# An antibody Fv against a bacterial BRCT domain-containing protein

The starting design is an antibody Fv that sits across the N-terminal loop and neighboring helices of its target, a bacterial BRCT domain-containing protein. Its heavy chain covers target Leu6 to Asp9 and forms salt bridges with target Asp3, Asp9, Asp12 and Glu85. Its light chain rests against target Ile33, Leu36, Leu79 and Ile82.

Target sequence: MKDSYLVSDIFDNLSFVFTGSLEKLKRNDAKNIVELNGGRVSSSVSKNTSFLVAGSSAGSKLKKAQELGVKVITEFDFLKMIENE

Starting design: VH: DVQLQESGPSLVKPSQTLSLTCSVTGDSVTNNQWSWIRKFPGNRLEYMGFVRRRGRVTYNPSLKSRISITRDTSKNQYYLDLNSVTTEDTATYYCANILKGYWGQGTLVTVSA VL: DIVLTQSPATLSVTPGNSVSLSCRASQSVDKLVHWYQQKSHESPRLLIKYTTLRESGIPSRFSGSGSGTDFTLSINSVETEDFGMYFCQQLSRKSLTFGGGTKLEIK

Predicted starting complex, target first:
């Protein structure tokens, strides 16, 4: 029921955490994009987080992602995922 | 490469179910997401819904009580069923994967007594 | 439902000139707007996602801008292959509505 407005499946079963300041997107816009494409966004990093998207001035979430082995990508990398699918 | 082709009736009576088939060639229907889009007279477009690679379906809420999208992997097809049609459902129906640029030619379905 | 109003309905342009196409939403849709092109006898083609993100393979002369309720598709130096219909689509709410389109035609 809550999946009624998906426009694609490119982020199915993927979870994202955003940290720091994004250059092109506001955090809420990035959240909406992830969710429209089948993904989830969380406020905290866990072992089940698929990607941390690190902007400028990334803080403790970046450190935690590194400690947990969560893949860290840039906003540029995130935008490439949307552009290619 | 990948090609999509719609098939089904061109004329459906009010209150009946509109049923269309999209035949996919060049890839397995389970390797991508697949959608239905329609274009009304007067050029208005409506995104109807899609089936994910893993089989879960998402519908436009305006159609949710009337629409069903399914697929058949053995025939490499996916389907649109739209129940209880009225003349307002007259449109050109497209099967598509918009992000990959795969579209059928579109098929005009007229709903008329 | 959110209504998208595209203007003008028809825009005549000489190739080489630049144009801007308008899409206005009846309420805020943040940046959740896509732009499509549909040439005569062809299927729709996605040009721009999320207001500004150009699809792979779309020429750089196409760009998008806007936020909230006002959105613009810009085409710098229109080429002959650019003539056709252009549609905006909003994705912020339940119904995934489209605008009524702008026809871009040769002057």

All structures and binding effects here are computed, not measured. Numbering is sequential along each chain, and "heavy" and "light" mark antibody residues. Each design is compared with the baseline, the best design so far.

## Heavy p.Gln33Lys

Is heavy p.Gln33Lys enhancing, neutral or detrimental for affinity?

Detrimental, by prediction. In CDR-H1, heavy Gln33 lies against target Ser8 and Asp9 and hydrogen-bonds to the latter's backbone. The lysine design has no reliable pose, suggesting that positive charge cannot replace the amide's fit, even beside an acid.

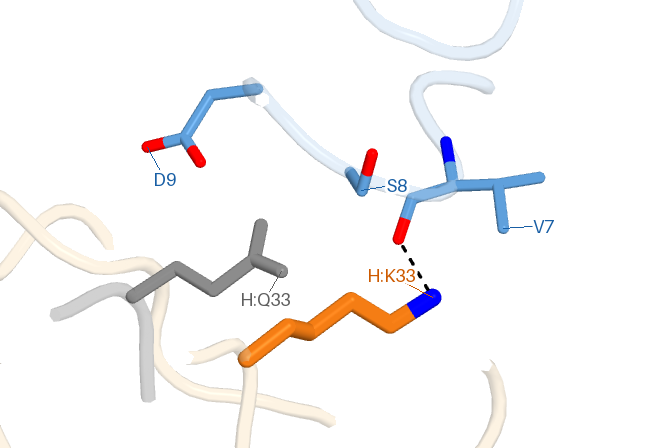
Heavy p.Gln33Lys near target Val7, Ser8 and Asp9, with the old side chain gray, the new one orange and target residues blue. Throughout, dashed lines are the polar contacts of just the one model drawn; the description keeps to bonds found in a majority of the models.

## Light p.Lys94Ser/p.Ser95Val

Does light p.Lys94Ser/p.Ser95Val damage the interface?

Yes, predicted binding suffers. In CDR-L3, light Lys94 hydrogen-bonds through its backbone to target Tyr5, which light Ser95 only grazes. No dependable pose emerges. The loop's shape may be disturbed, but neither substitution can be singled out.

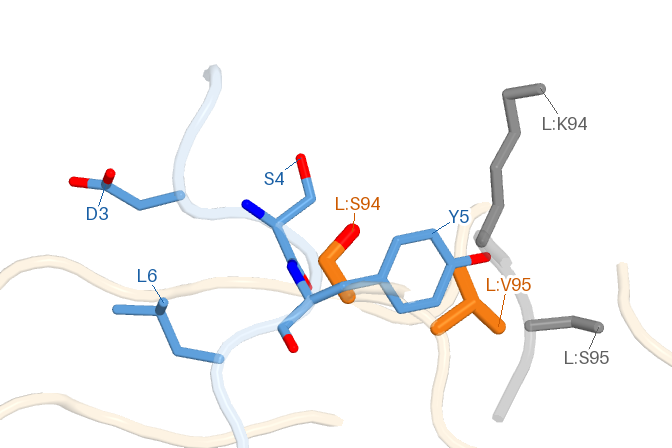
Light p.Lys94Ser/p.Ser95Val laid onto the baseline pose, near target Asp3 to Leu6.

## Heavy p.Phe50Ala with light p.Tyr50Thr

Would heavy p.Phe50Ala with light p.Tyr50Thr make the complex more or less stable?

Less stable, as modelled. Heavy Phe50 covers target Leu6, Val7 and Ser8, while light Tyr50 meets target Ile33 and Ile82 and hydrogen-bonds to target Asn37. Removing both rings probably strips away hydrophobic packing, though the resulting pose is too uncertain to tell.

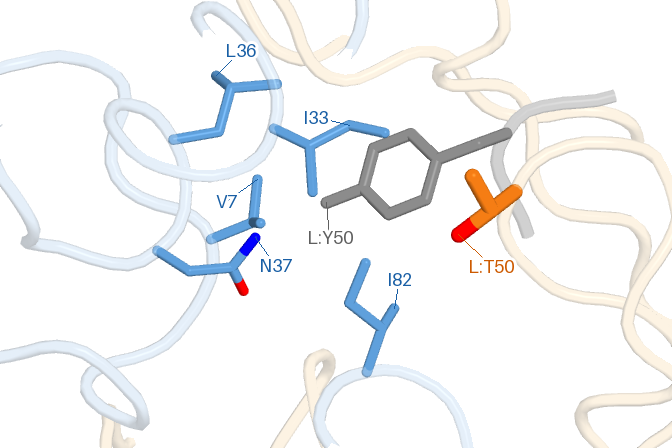
Light p.Tyr50Thr laid onto the baseline pose, near target Val7, Ile33, Leu36, Asn37 and Ile82.

## Heavy p.Phe50Asn/p.Arg54Trp

Does heavy p.Phe50Asn/p.Arg54Trp improve, impair or maintain binding?

It is predicted to impair it. Both sit in CDR-H2, where heavy Arg54 only brushes target Asp12 and Asn13. Polar asparagine seems a poor replacement for a ring against target Leu6 and Val7, but the tryptophan may contribute, and no trustworthy pose separates them.

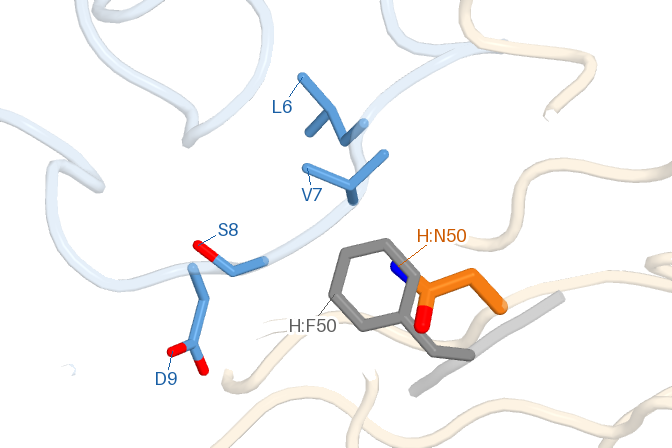
Heavy p.Phe50Asn laid onto the baseline pose, near target Leu6 to Asp9.

## Light p.Ser95Pro

Could light p.Ser95Pro cost the binder some grip?

Yes, the predicted grip loosens. The serine's faint contact with target Tyr5 does not explain this, and the new pose is unreliable. Proline, like valine earlier, restricts the backbone and might distort CDR-L3.

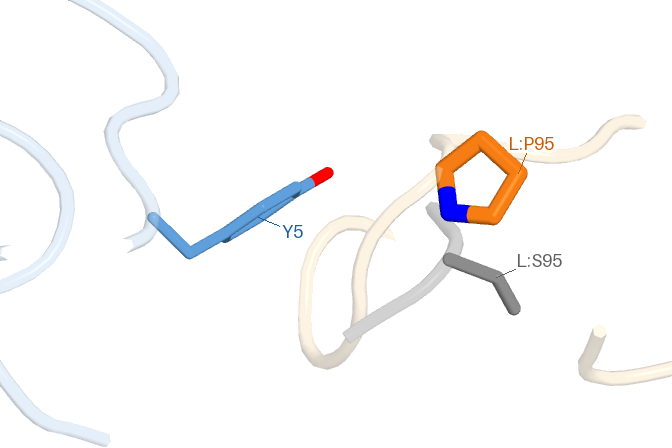
Light p.Ser95Pro beside target Tyr5.

## Heavy p.Arg53Ile

How would you classify the effect of heavy p.Arg53Ile on affinity?

Detrimental in the computation. Heavy Arg53 holds target Asp9 through packing, a backbone hydrogen bond and a salt bridge. Isoleucine cannot pair with that charge, which may be why no convincing pose appears.

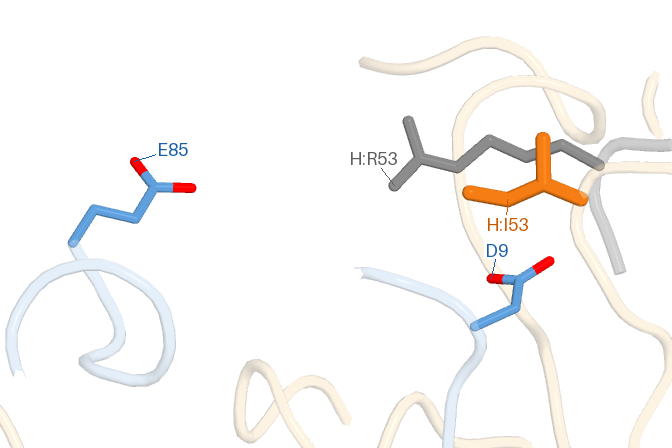
Heavy p.Arg53Ile with target Asp9 and Glu85.

## Heavy p.Arg52Leu

Can you tell whether heavy p.Arg52Leu harms the interface?

It does not; predicted binding benefits. This CDR-H2 arginine forms salt bridges with target Asp3 and Asp12, whereas leucine nestles against target Ser8 and Asp9. Heavy Gln33 shifts its hydrogen bond to the backbone of target Val7, and heavy Arg53 and Arg54 add hydrogen bonds to target Asp9. A compact hydrophobic side chain apparently seats the loop better, and this design becomes the baseline.

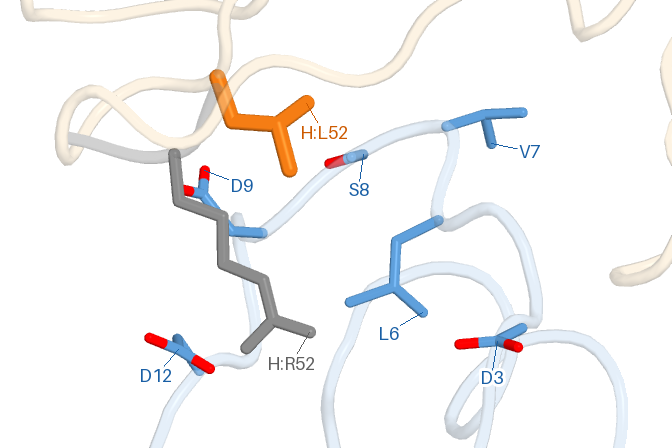
Heavy p.Arg52Leu among target Asp3, Leu6 to Asp9, and Asp12.

## Heavy p.Gln33Ile with light p.Tyr50Leu

If heavy p.Gln33Ile and light p.Tyr50Leu went in, how stable would the complex be?

Far less stable, by prediction. The new side chains cannot make the hydrogen bonds from heavy Gln33 to target Val7 or from light Tyr50 to target Asn37. Either loss could matter, and no credible pose remains.

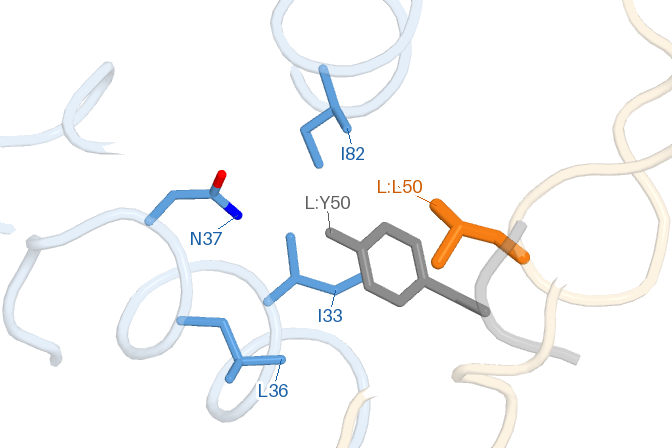
Light p.Tyr50Leu near target Ile33, Leu36, Asn37 and Ile82.

## Heavy p.Leu52Ser with light p.Tyr50Val

What would you estimate heavy p.Leu52Ser with light p.Tyr50Val does to binding?

It greatly impairs predicted binding. Serine offers less surface to target Ser8 and Asp9, and valine lacks the tyrosine's hydroxyl and its reach across target Ile33, Leu36 and Ile82. The pose is uncertain, and both substitutions may contribute.

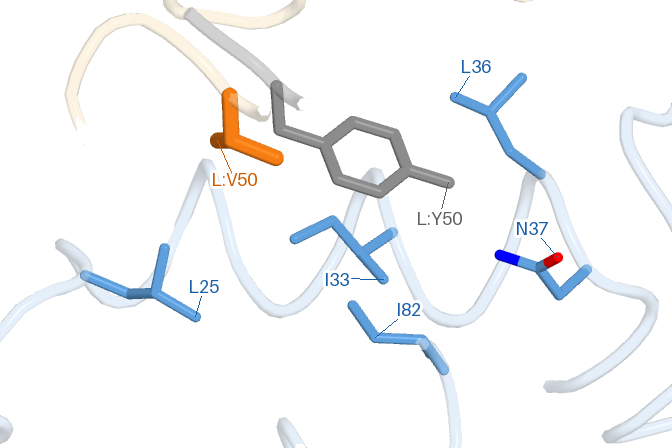
Light p.Tyr50Val near target Leu25, Ile33, Leu36, Asn37 and Ile82.

## Heavy p.Val57Leu with light p.Glu55Met

Might heavy p.Val57Leu with light p.Glu55Met weaken the hold?

No, the modelled grip tightens greatly. Heavy position 57 makes no lasting target contact either way, and light position 55, in CDR-L2, goes from skimming target Asn84 to skimming Glu83. Light Ser56 gains a backbone hydrogen bond to target Glu83, and heavy Arg56 meets target Leu6, although two backbone bonds to target Asp9 disappear.

Removing a negative charge near the target's acidic tail may help, but the contacts explain little of so large a gain. Both substitutions join the baseline.

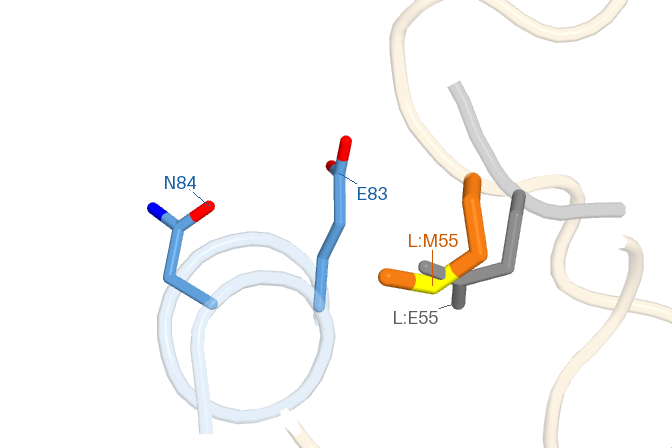
Light p.Glu55Met beside target Glu83 and Asn84.

## Light p.Ser92Asn

Does light p.Ser92Asn count as enhancing, neutral or detrimental?

Detrimental to predicted affinity. In the baseline, light Ser92 shares a backbone-to-backbone hydrogen bond with target Asp3. Asparagine keeps no stable contact, and light Leu91 loses its bond to target Tyr5. Despite a new salt bridge between light Lys31 and target Asp29, the larger residue seems to unsettle CDR-L3.

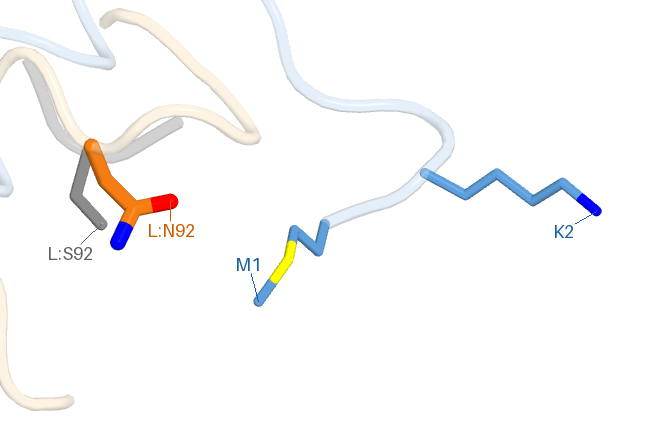
Light p.Ser92Asn near target Met1 and Lys2.

## Light p.Thr52Phe

Would light p.Thr52Phe damage the interface?

No, binding is expected to benefit. The CDR-L2 threonine makes no persistent contact, while phenylalanine reaches target Lys24, Leu25 and Leu79. The ring probably helps by covering two leucines and the lysine's hydrocarbon stem. This design becomes the baseline.

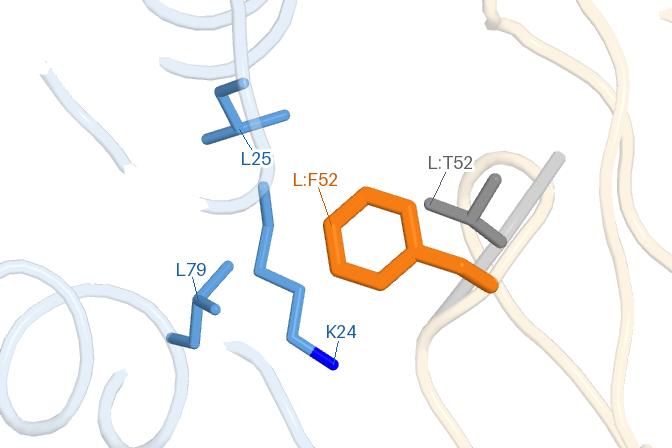
Light p.Thr52Phe with target Lys24, Leu25 and Leu79.

## Heavy p.Gln33Gly/p.Arg53Met

With heavy p.Gln33Gly/p.Arg53Met, is the complex more or less stable?

Less stable in the model. Glycine gives up the hydrogen bond to target Val7. Methionine still lies against target Asp9 and bonds to it through the backbone, but the salt bridge goes, as does that between heavy Lys100 and target Glu85. New packing nearby apparently cannot offset these combined losses.

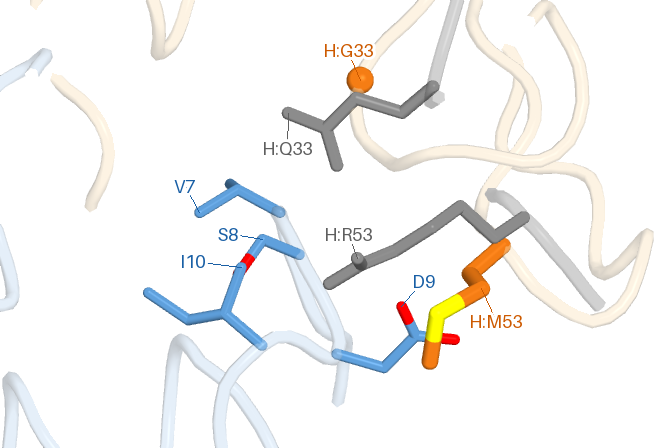
Heavy p.Gln33Gly/p.Arg53Met near target Val7 to Ile10.

## Light p.Asp30Tyr/p.Arg93Val

Is light p.Asp30Tyr/p.Arg93Val likely to improve, impair or maintain binding?

It roughly maintains predicted binding. In CDR-L1, light Asp30 hydrogen-bonds to target Asn32, while light Arg93 engages target Met1 and Asp3. Their replacements make only glancing contacts, so those interactions may be dispensable, or the effects may cancel. The baseline is unchanged.

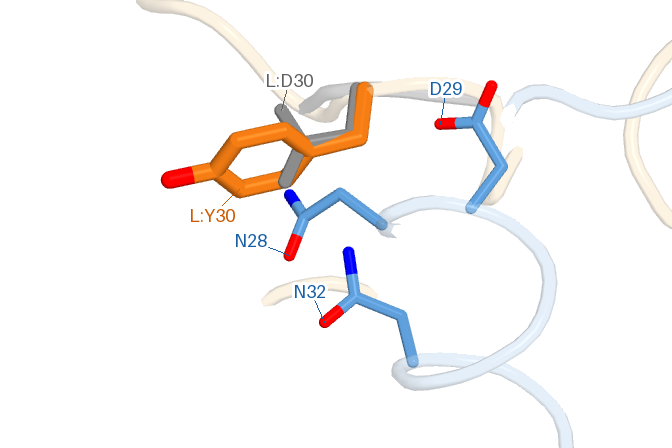
Light p.Asp30Tyr near target Asn28, Asp29 and Asn32.

## Light p.Lys94Met

Could light p.Lys94Met loosen the grip?

No, the computed grip stays about the same. Methionine preserves the lysine's backbone hydrogen bond to target Asp3 and its contact with target Tyr5, so the charge seems unnecessary. The substitution is not carried forward.

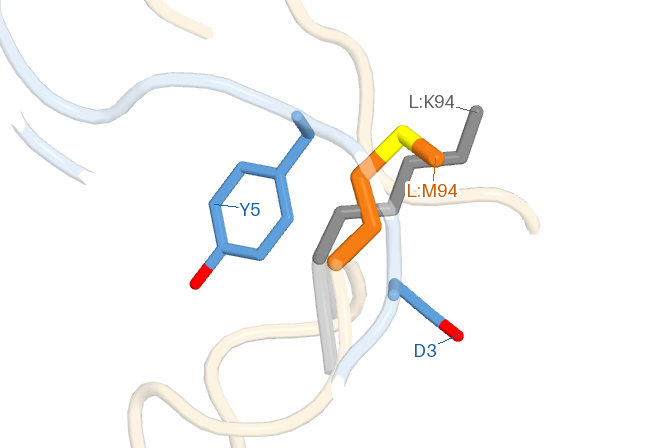
Light p.Lys94Met with target Asp3 and Tyr5.

## What this target wants from a binder

The best design carries heavy p.Arg52Leu/p.Val57Leu and light p.Thr52Phe/p.Glu55Met. It is predicted to bind far better than the start, with a confidently modelled interface.

Final design: VH: DVQLQESGPSLVKPSQTLSLTCSVTGDSVTNNQWSWIRKFPGNRLEYMGFVLRRGRLTYNPSLKSRISITRDTSKNQYYLDLNSVTTEDTATYYCANILKGYWGQGTLVTVSA VL: DIVLTQSPATLSVTPGNSVSLSCRASQSVDKLVHWYQQKSHESPRLLIKYTFLRMSGIPSRFSGSGSGTDFTLSINSVETEDFGMYFCQQLSRKSLTFGGGTKLEIK

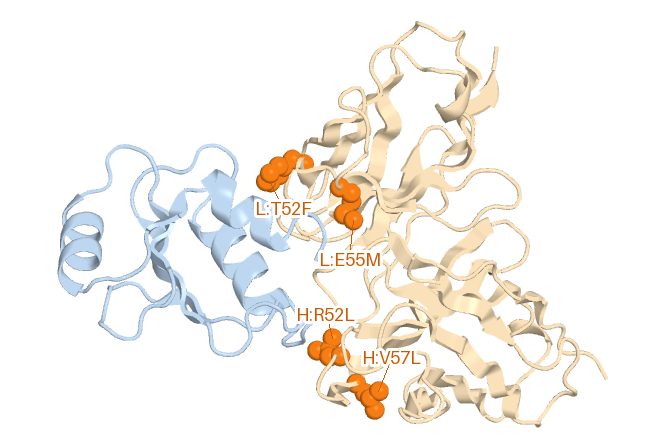
The final complex, with the target pale blue, the binder pale orange and side chains that differ from the start as orange spheres.

Along target Leu6 to Asp9, the predictions favor hydrophobic packing from heavy Phe50 and Leu52, flanked by the amide of heavy Gln33 and the positive charge of heavy Arg53. On the helical side, they favor aromatic rings: light Tyr50 for target Ile33, Asn37 and Ile82, and light Phe52 for target Leu25 and Leu79. The evidence for position 50 in both chains comes only from paired substitutions.

Near the acidic tail, they favor uncharged light Met55, tested only together with heavy Leu57. In CDR-L3, which follows the target's N-terminal backbone, they favor small serines at light 92 and 95, while light 94 tolerates methionine.

They argue against shrinking either position 50 ring, replacing heavy Gln33, neutralizing heavy Arg53 or putting proline at light 95. An acidic target does not call for positive charge everywhere: at heavy 52, leucine is predicted to outperform an arginine with two salt bridges.